# Recognition of a Paenibacillus phycobilisome protein by a nanobody

The target, a phycobilisome protein from Paenibacillus (possibly a single domain of it): MSGQPDIRMYDAIIREVTDGIYEAYPELLDKYGESGKRKCIEDNEHHCRYLETSLALKDDKVFTDYALWLNNLLQQRGMSADHVIDNFERIAAAAQGRMPEEKQIRVAELLQSAIRSLRGDDQQSP

The starting nanobody, numbered sequentially along its chain: QVQLQESGGGLVQAGGSLKLSCTASGLTGIPDIAGWFRQIARKKREFVASISSDGSRINYLDSVKGRFIISRDDAKNTLYLQMNSLKPEDTAVYYCAALLQYFSPSSPSLDLYWGQGTQVTVSS

Predicted starting complex, target first:
């Protein structure tokens, strides 16, 4: 059945990424509470939906445009691209062993492409 | 309500040609990416071709490169797939897809629509 890409394969990845972020930055729980952790899960659902769609259509720009839009939003709220980059690196790491090797390589390549665009956008931001 | 409707499928002999069309209604904008997928019996749906809104990014499944040509006419809300030099292994149900991406200041939106499918049968 068609429709939105099925991202249920990413459920374990999203949990590992979210847990890892809160383990590395425990002050986020003090600052934003449990609702902040739920928001992190929701954000990663968005990341994975765009990632899977970009892979399915074989067009990297779907995901890299999303990543640049997200970075612009976060910069307007006083946040750096470093948090987005860290999150994407965690997705790539969590995907290892959770999908066929060929897909895992493609996922890593797409995430790195997005990271390169975020670093270029940071250098060009006024 | 968004609907995608494929047409142009049918029975053709190997070496022949078909042109598929996919007409959209109810879309809220011009698709950022439009594409064709196919489902060979008892297999998962596989990517065939995609084209960006300005035509600058076109991608094909390796086995159809040089034989299939994707194009779009946004004024008619129509996507095309010209299939030349058809082979029996191209036999499948062909589906069109349209992706609308929209970014607001606070929310992303990602809408991927699928057609009902059209049968293409290539006989030897």

All structures and binding outcomes described here were predicted by computation, and none was measured experimentally.

## The CDR1 contact at position 33

Round 1 introduced I33V in CDR1 of the nanobody, and predicted affinity rose. The isoleucine had rested against L57, D59 and V62 of the target. Valine, shorter by one carbon, kept the contacts with L57 and D59 but no longer reached V62, and elsewhere binder L112 drew away from target P5. Lost contacts did not explain the gain, although the smaller branched side chain may have fitted more comfortably. This variant became the template, the design on which further substitutions were made.

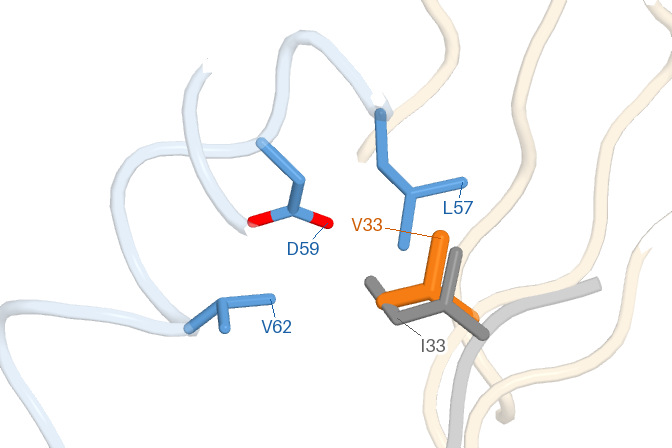
I33V beside target L57, D59 and V62, with the old side chain in gray, the new one in orange and target residues in blue. In every panel, a dashed line is a polar contact in that particular model; a bond that most other predictions lack is treated as absent in the text.

Round 2 combined V33H with S107I in CDR3, a pair predicted to weaken binding greatly. In the template, V33 had lain against target L57 and D59, while S107 had only grazed target W69. The variant could not be placed reliably on the target, so its contacts were unknown. Both substitutions added bulk, and either could have disturbed the fit. The template was kept.

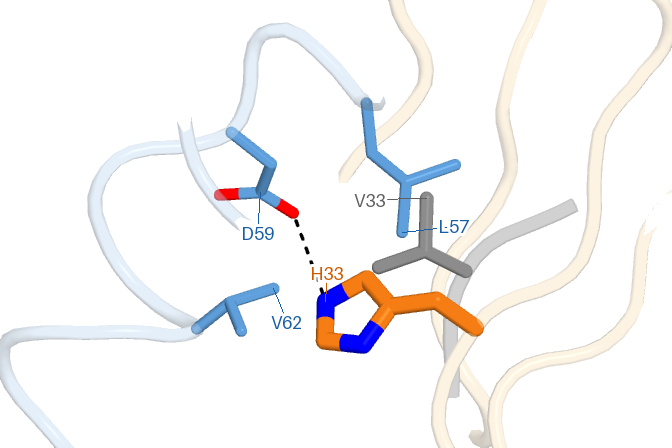
V33H with target L57, D59 and V62.

## CDR3, the aromatic patch and the target's N-terminus

In round 3, D111N removed a negative charge from CDR3 and left predicted affinity about the same. The aspartate had had no stable partner, and the asparagine merely brushed target G3. Binder Q101 meanwhile lost both its packing against target V62 and its hydrogen bond to that residue's backbone, apparently at little net cost. The substitution was not adopted in this round.

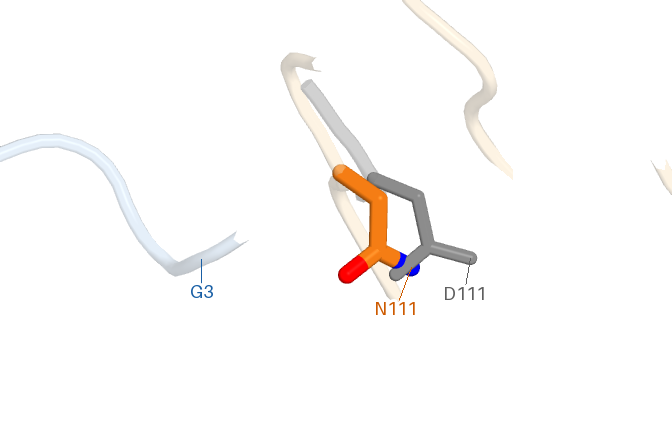
D111N near target G3.

Round 4 placed F103P in CDR3, and predicted affinity fell steeply. The phenylalanine ring had nestled among target Y50, D65, Y66 and W69, a largely aromatic patch on the helices. Proline reached only W69, and binder Q101 again lost its hold on target V62. The small proline ring probably left much of the patch uncovered, and its constrained backbone may also have reshaped the loop. F103 stayed.

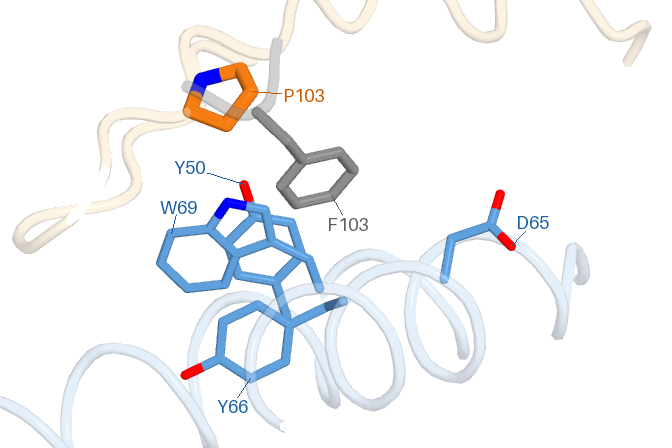
F103P against target Y50, D65, Y66 and W69.

The CDR3 substitutions S106D and L112N, made together in round 5, were predicted to weaken binding severely. S106 had made a glancing contact with target W69, and the backbone of L112 had formed a hydrogen bond with the backbone of target G3. No dependable bound arrangement emerged for the variant, which was discarded. A new charge beside the tryptophan or the loss of a hydrophobic leucine could have been responsible, but this round did not separate them.

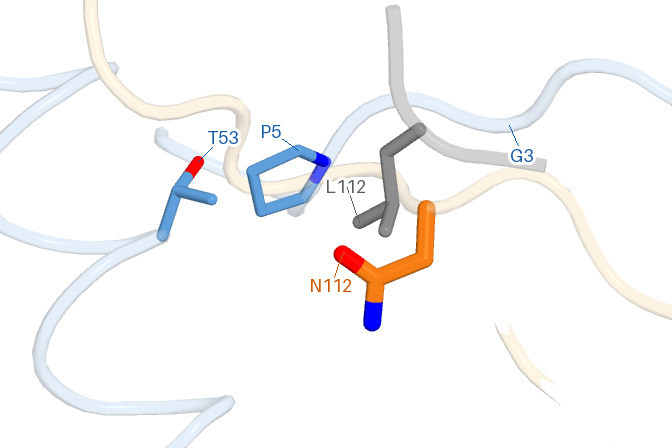
L112N, with the variant laid onto the earlier design's pose, near target G3, P5 and T53.

Round 6 paired S107G with D111N, and predicted affinity rose. Glycine skimmed target W69 as serine had, and N111 came into light contact with target G3 and Q4. Binder Q101 lost its packing and hydrogen bond at target V62, and the backbone of binder S104 lost its hydrogen bond to target W69, so the contacts offered little explanation.

Because D111N alone had been neutral on the same template, the gain appeared to require S107G, either by itself or in concert with N111. Glycine can adopt backbone angles that are unfavorable for other residues, and it may have eased the turn leading into binder P108. Both substitutions entered the template.

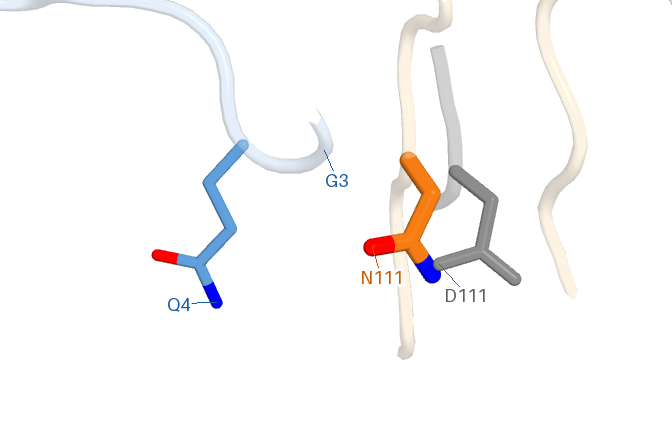
D111N near target G3 and Q4.

Round 7 tested F103L, which lowered predicted affinity sharply. Where phenylalanine had spanned target Y50, D65, Y66 and W69, leucine held only W69, and a new contact between binder L110 and target P5 did not compensate. In this template, a hydrophobic side chain seemed insufficient unless it also reached the target's tyrosines. The phenylalanine was retained.

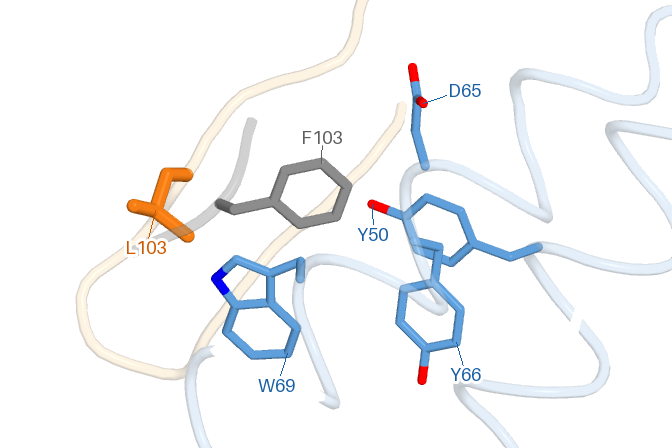
F103L against target Y50, D65, Y66 and W69.

## The surface around target L57 and the interface margins

Round 8 brought V33R together with R57K in CDR2, and the pair was predicted to weaken binding drastically. V33 had been seated against target L57 and D59. Binder R57 had formed a salt bridge with D59 while lying against the like-charged target K61. The variant had no trustworthy placement and was dropped. A long, positive side chain at position 33 may have been hard to accommodate, or lysine may have bridged less well to D59.

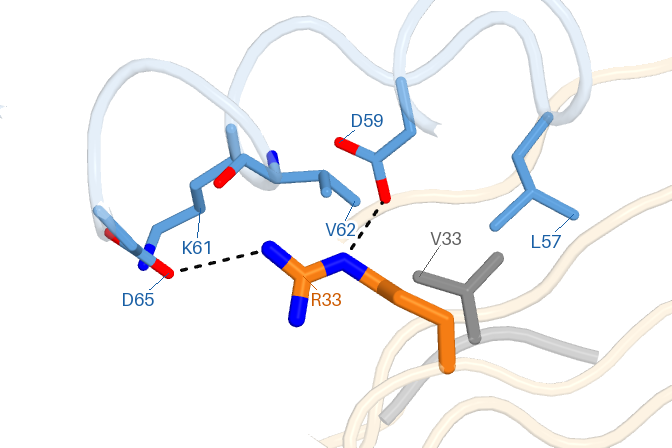
V33R with target L57, D59, K61, V62 and D65.

With N111Q in round 9, predicted affinity was essentially unchanged. Lengthening this CDR3 amide by one methylene removed its faint contacts with target G3 and Q4 and supplied no lasting replacement. Those contacts therefore seemed to contribute little, in agreement with round 3. The template kept N111.

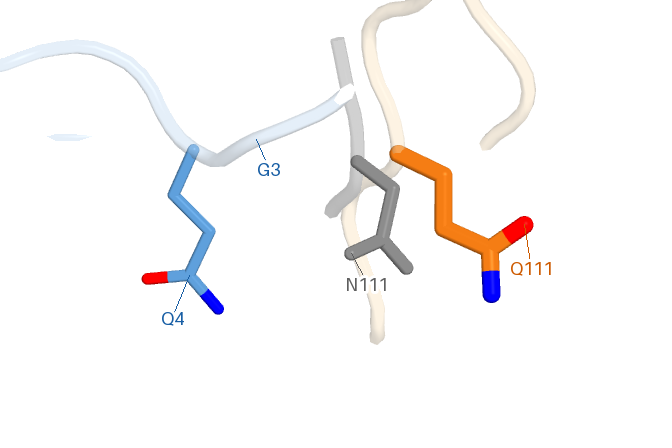
N111Q near target G3 and Q4.

Round 10 made the CDR1 substitution I30T, with no appreciable effect on predicted binding. Neither isoleucine nor the smaller, more polar threonine engaged the target consistently, which probably explained the indifference. The substitution was set aside.

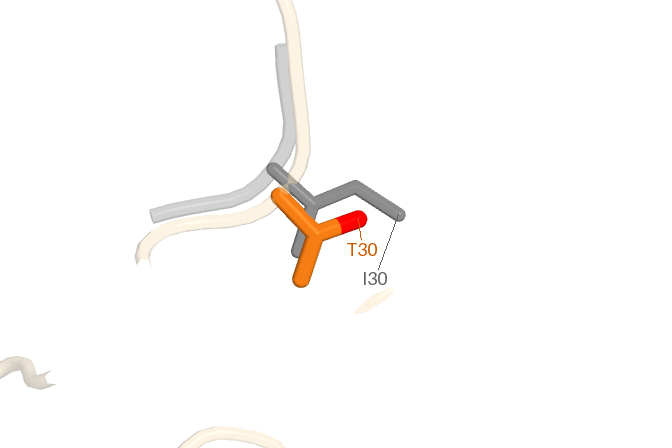
I30T, with no target residue close enough to be drawn.

In round 11, L99I in CDR3 caused predicted affinity to fall. Both isomers lay against target T53, L57 and V62, so the identity of the partners did not account for the loss. Isoleucine branches one carbon nearer the backbone than leucine, and that shape may have matched this mostly nonpolar surface less closely. L99 remained in the template.

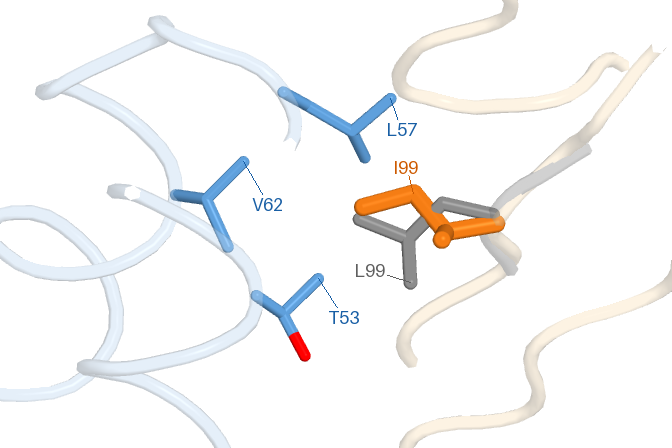
L99I against target T53, L57 and V62.

## The loops facing target Y50 and D59

Round 12 joined D32S in CDR1 to Q101N in CDR3, a combination predicted to strengthen binding. Q101 had by then been only loosely associated with target Y50, V62 and D65. The shorter asparagine settled against Y50 and formed a hydrogen bond with it, a natural pairing for an amide and a tyrosine. Position 32 had no persistent target contact before or after. The new bond was a plausible source of the gain, but removal of the negative charge at position 32 could also have helped. Both substitutions were carried forward.

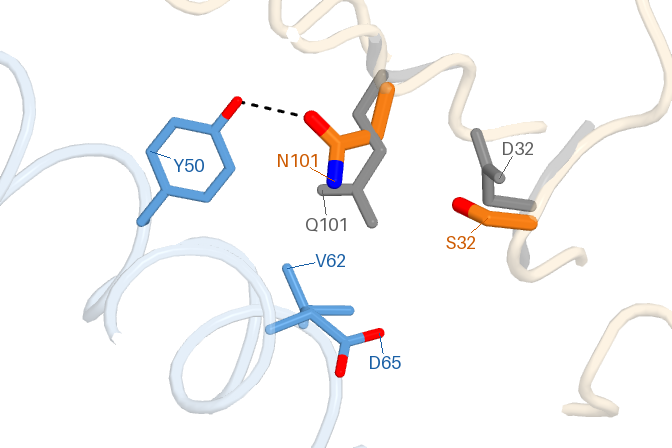
Q101N and D32S, with target Y50, V62 and D65.

Round 13 combined R57K with F103M, and predicted affinity fell by a wide margin. The substitutions altered both the arginine that had bridged to target D59 and the ring that had covered target Y50, D65, Y66 and W69. The modelled complex was too uncertain to show what lysine and methionine did in their place. R57K had also been part of the large loss in round 8, but its own share could not be determined in either pair. The template stood.

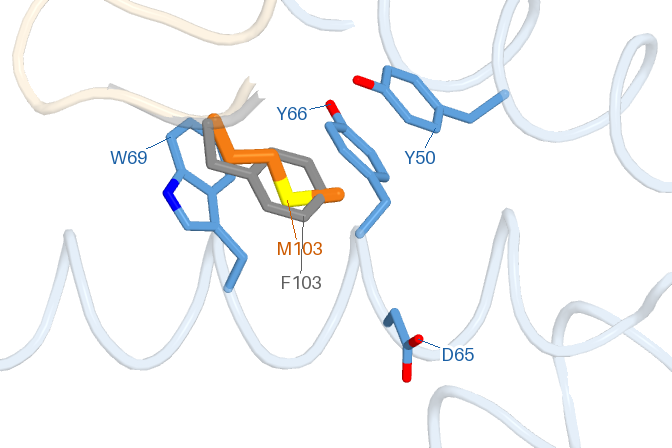
F103M with target Y50, D65, Y66 and W69.

After S109D in round 14, predicted affinity held roughly level. Serine and aspartate alike sat at the very edge of contact with target Y50. This CDR3 side chain was probably exposed enough for water to accommodate the added charge. S109 was kept.

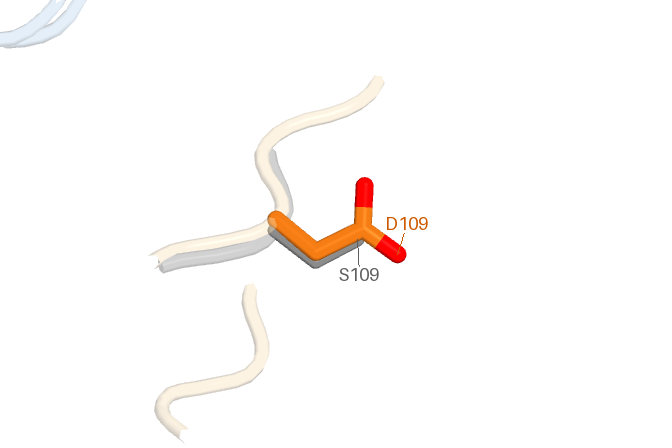
S109D, with no target residue near enough to be shown.

Round 15 paired V33H with S109G and was predicted to weaken binding. Histidine kept the contacts with target L57 and D59, reached V62 and formed a hydrogen bond to D59. Binder S50 gained packing against target L57, and binder R57 no longer had its charge close to target K61. Glycine at position 109 brushed target Y50 as serine had.

These apparently favorable changes did not explain the loss. Histidine may have crowded a site better suited to valine, consistent with the other larger residues tried there, or glycine may have loosened CDR3. Neither substitution was retained.

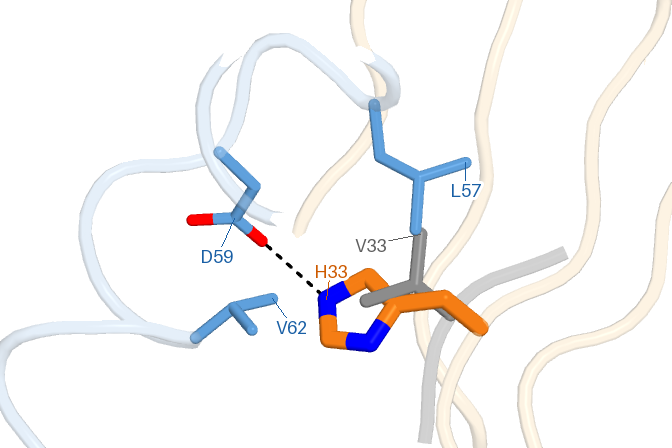
V33H beside target L57, D59 and V62.

Round 16 repeated I30T, now in a template containing S32 and N101, and predicted affinity again stayed about the same. Position 30 still had no regular partner on the target with either side chain, so the nearby change at position 32 had apparently given it no new role. I30 stayed in place.

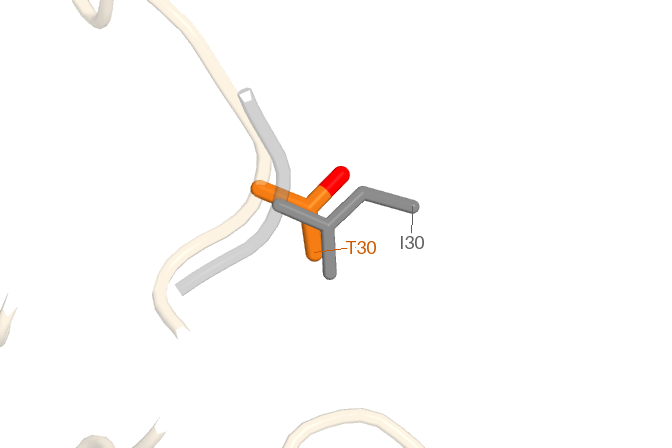
I30T, with no target residue within drawing range.

Round 17 introduced P108L in CDR3, and predicted affinity declined. Leucine met the same target residues as proline, namely H46, Y50, Y66 and W69, so no lost partner accounted for the result. Proline restricts the backbone and stacks well against aromatic rings, and the more flexible leucine may have given up both advantages. The proline was preserved.

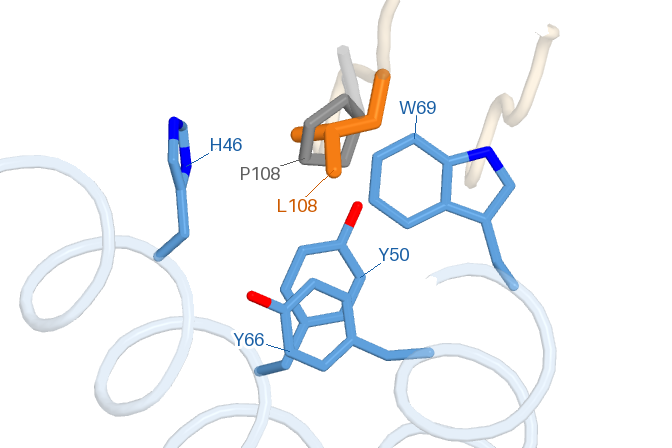
P108L against target H46, Y50, Y66 and W69.

In round 18, F103L and S106D together left predicted affinity about where it had been. Leucine lost the phenylalanine's contact with target D65 but kept Y50, Y66 and W69, whereas in round 7 it had held only W69. Position 106 stayed clear of stable contact as either serine or aspartate.

Continued coverage of the aromatic patch probably explained why leucine was tolerated here. That difference could have come from S106D or from the substitutions adopted in round 12. The result also cast suspicion on L112N for the loss in round 5, although the backgrounds differed. The template was left as it was.

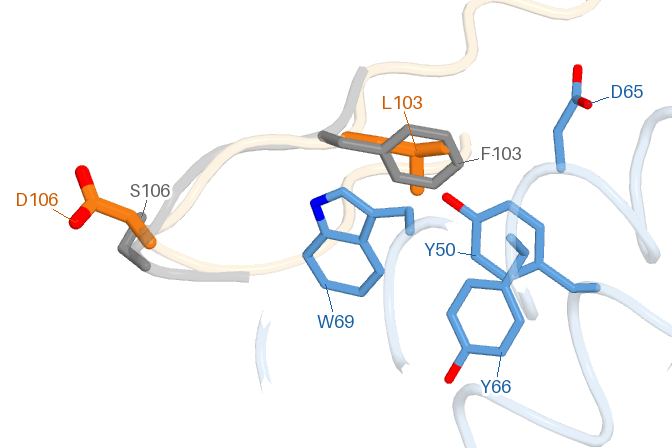
F103L and S106D, with target Y50, D65, Y66 and W69.

## The whole interface

The best design was the template established in round 12. It carried I33V, S107G, D111N, D32S and Q101N, its interface was modelled with confidence, and its predicted affinity was far above that of the starting nanobody.

Its sequence was: QVQLQESGGGLVQAGGSLKLSCTASGLTGIPSVAGWFRQIARKKREFVASISSDGSRINYLDSVKGRFIISRDDAKNTLYLQMNSLKPEDTAVYYCAALLNYFSPSGPSLNLYWGQGTQVTVSS

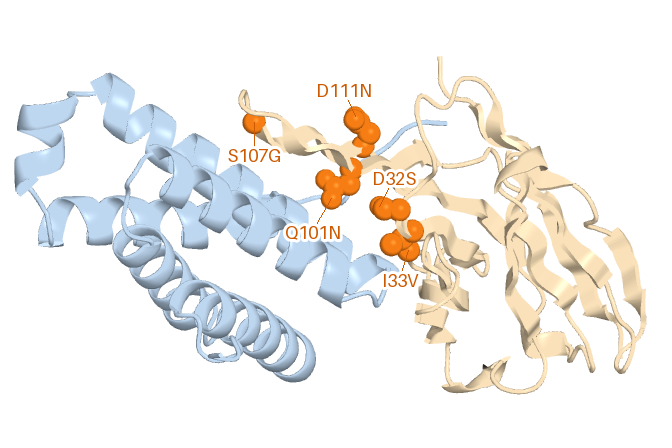
The final complex, with the target in pale blue, the binder in pale orange and the side chains that differ from the start as orange spheres.

The predictions favored a binder that covered two neighboring surfaces. On the target's aromatic patch of Y50, Y66 and W69, they favored proline at binder position 108 and a hydrophobic side chain at 103 that reached across the patch. Phenylalanine did so consistently, and leucine in only one setting. Glycine at 107 and a short amide at 101, hydrogen-bonded to target Y50, were also favored, each as part of a pair of substitutions.

Around target L57, the predictions preferred a compact valine at binder position 33 and leucine at 99, with binder R57 forming a salt bridge to target D59. Binder F37 and F47 added packing, S50 and N59 bonded to the target backbone, and L110 and W114 engaged the target's N-terminal segment, although none of these was varied.

The changes to avoid were those that uncovered the aromatic patch, along with P108L and L99I. Bulky polar residues at 33, R57K and L112N also warranted caution, though they were tested only in pairs. The single substitutions at the peripheral positions 30, 109 and 111 made little difference to predicted binding.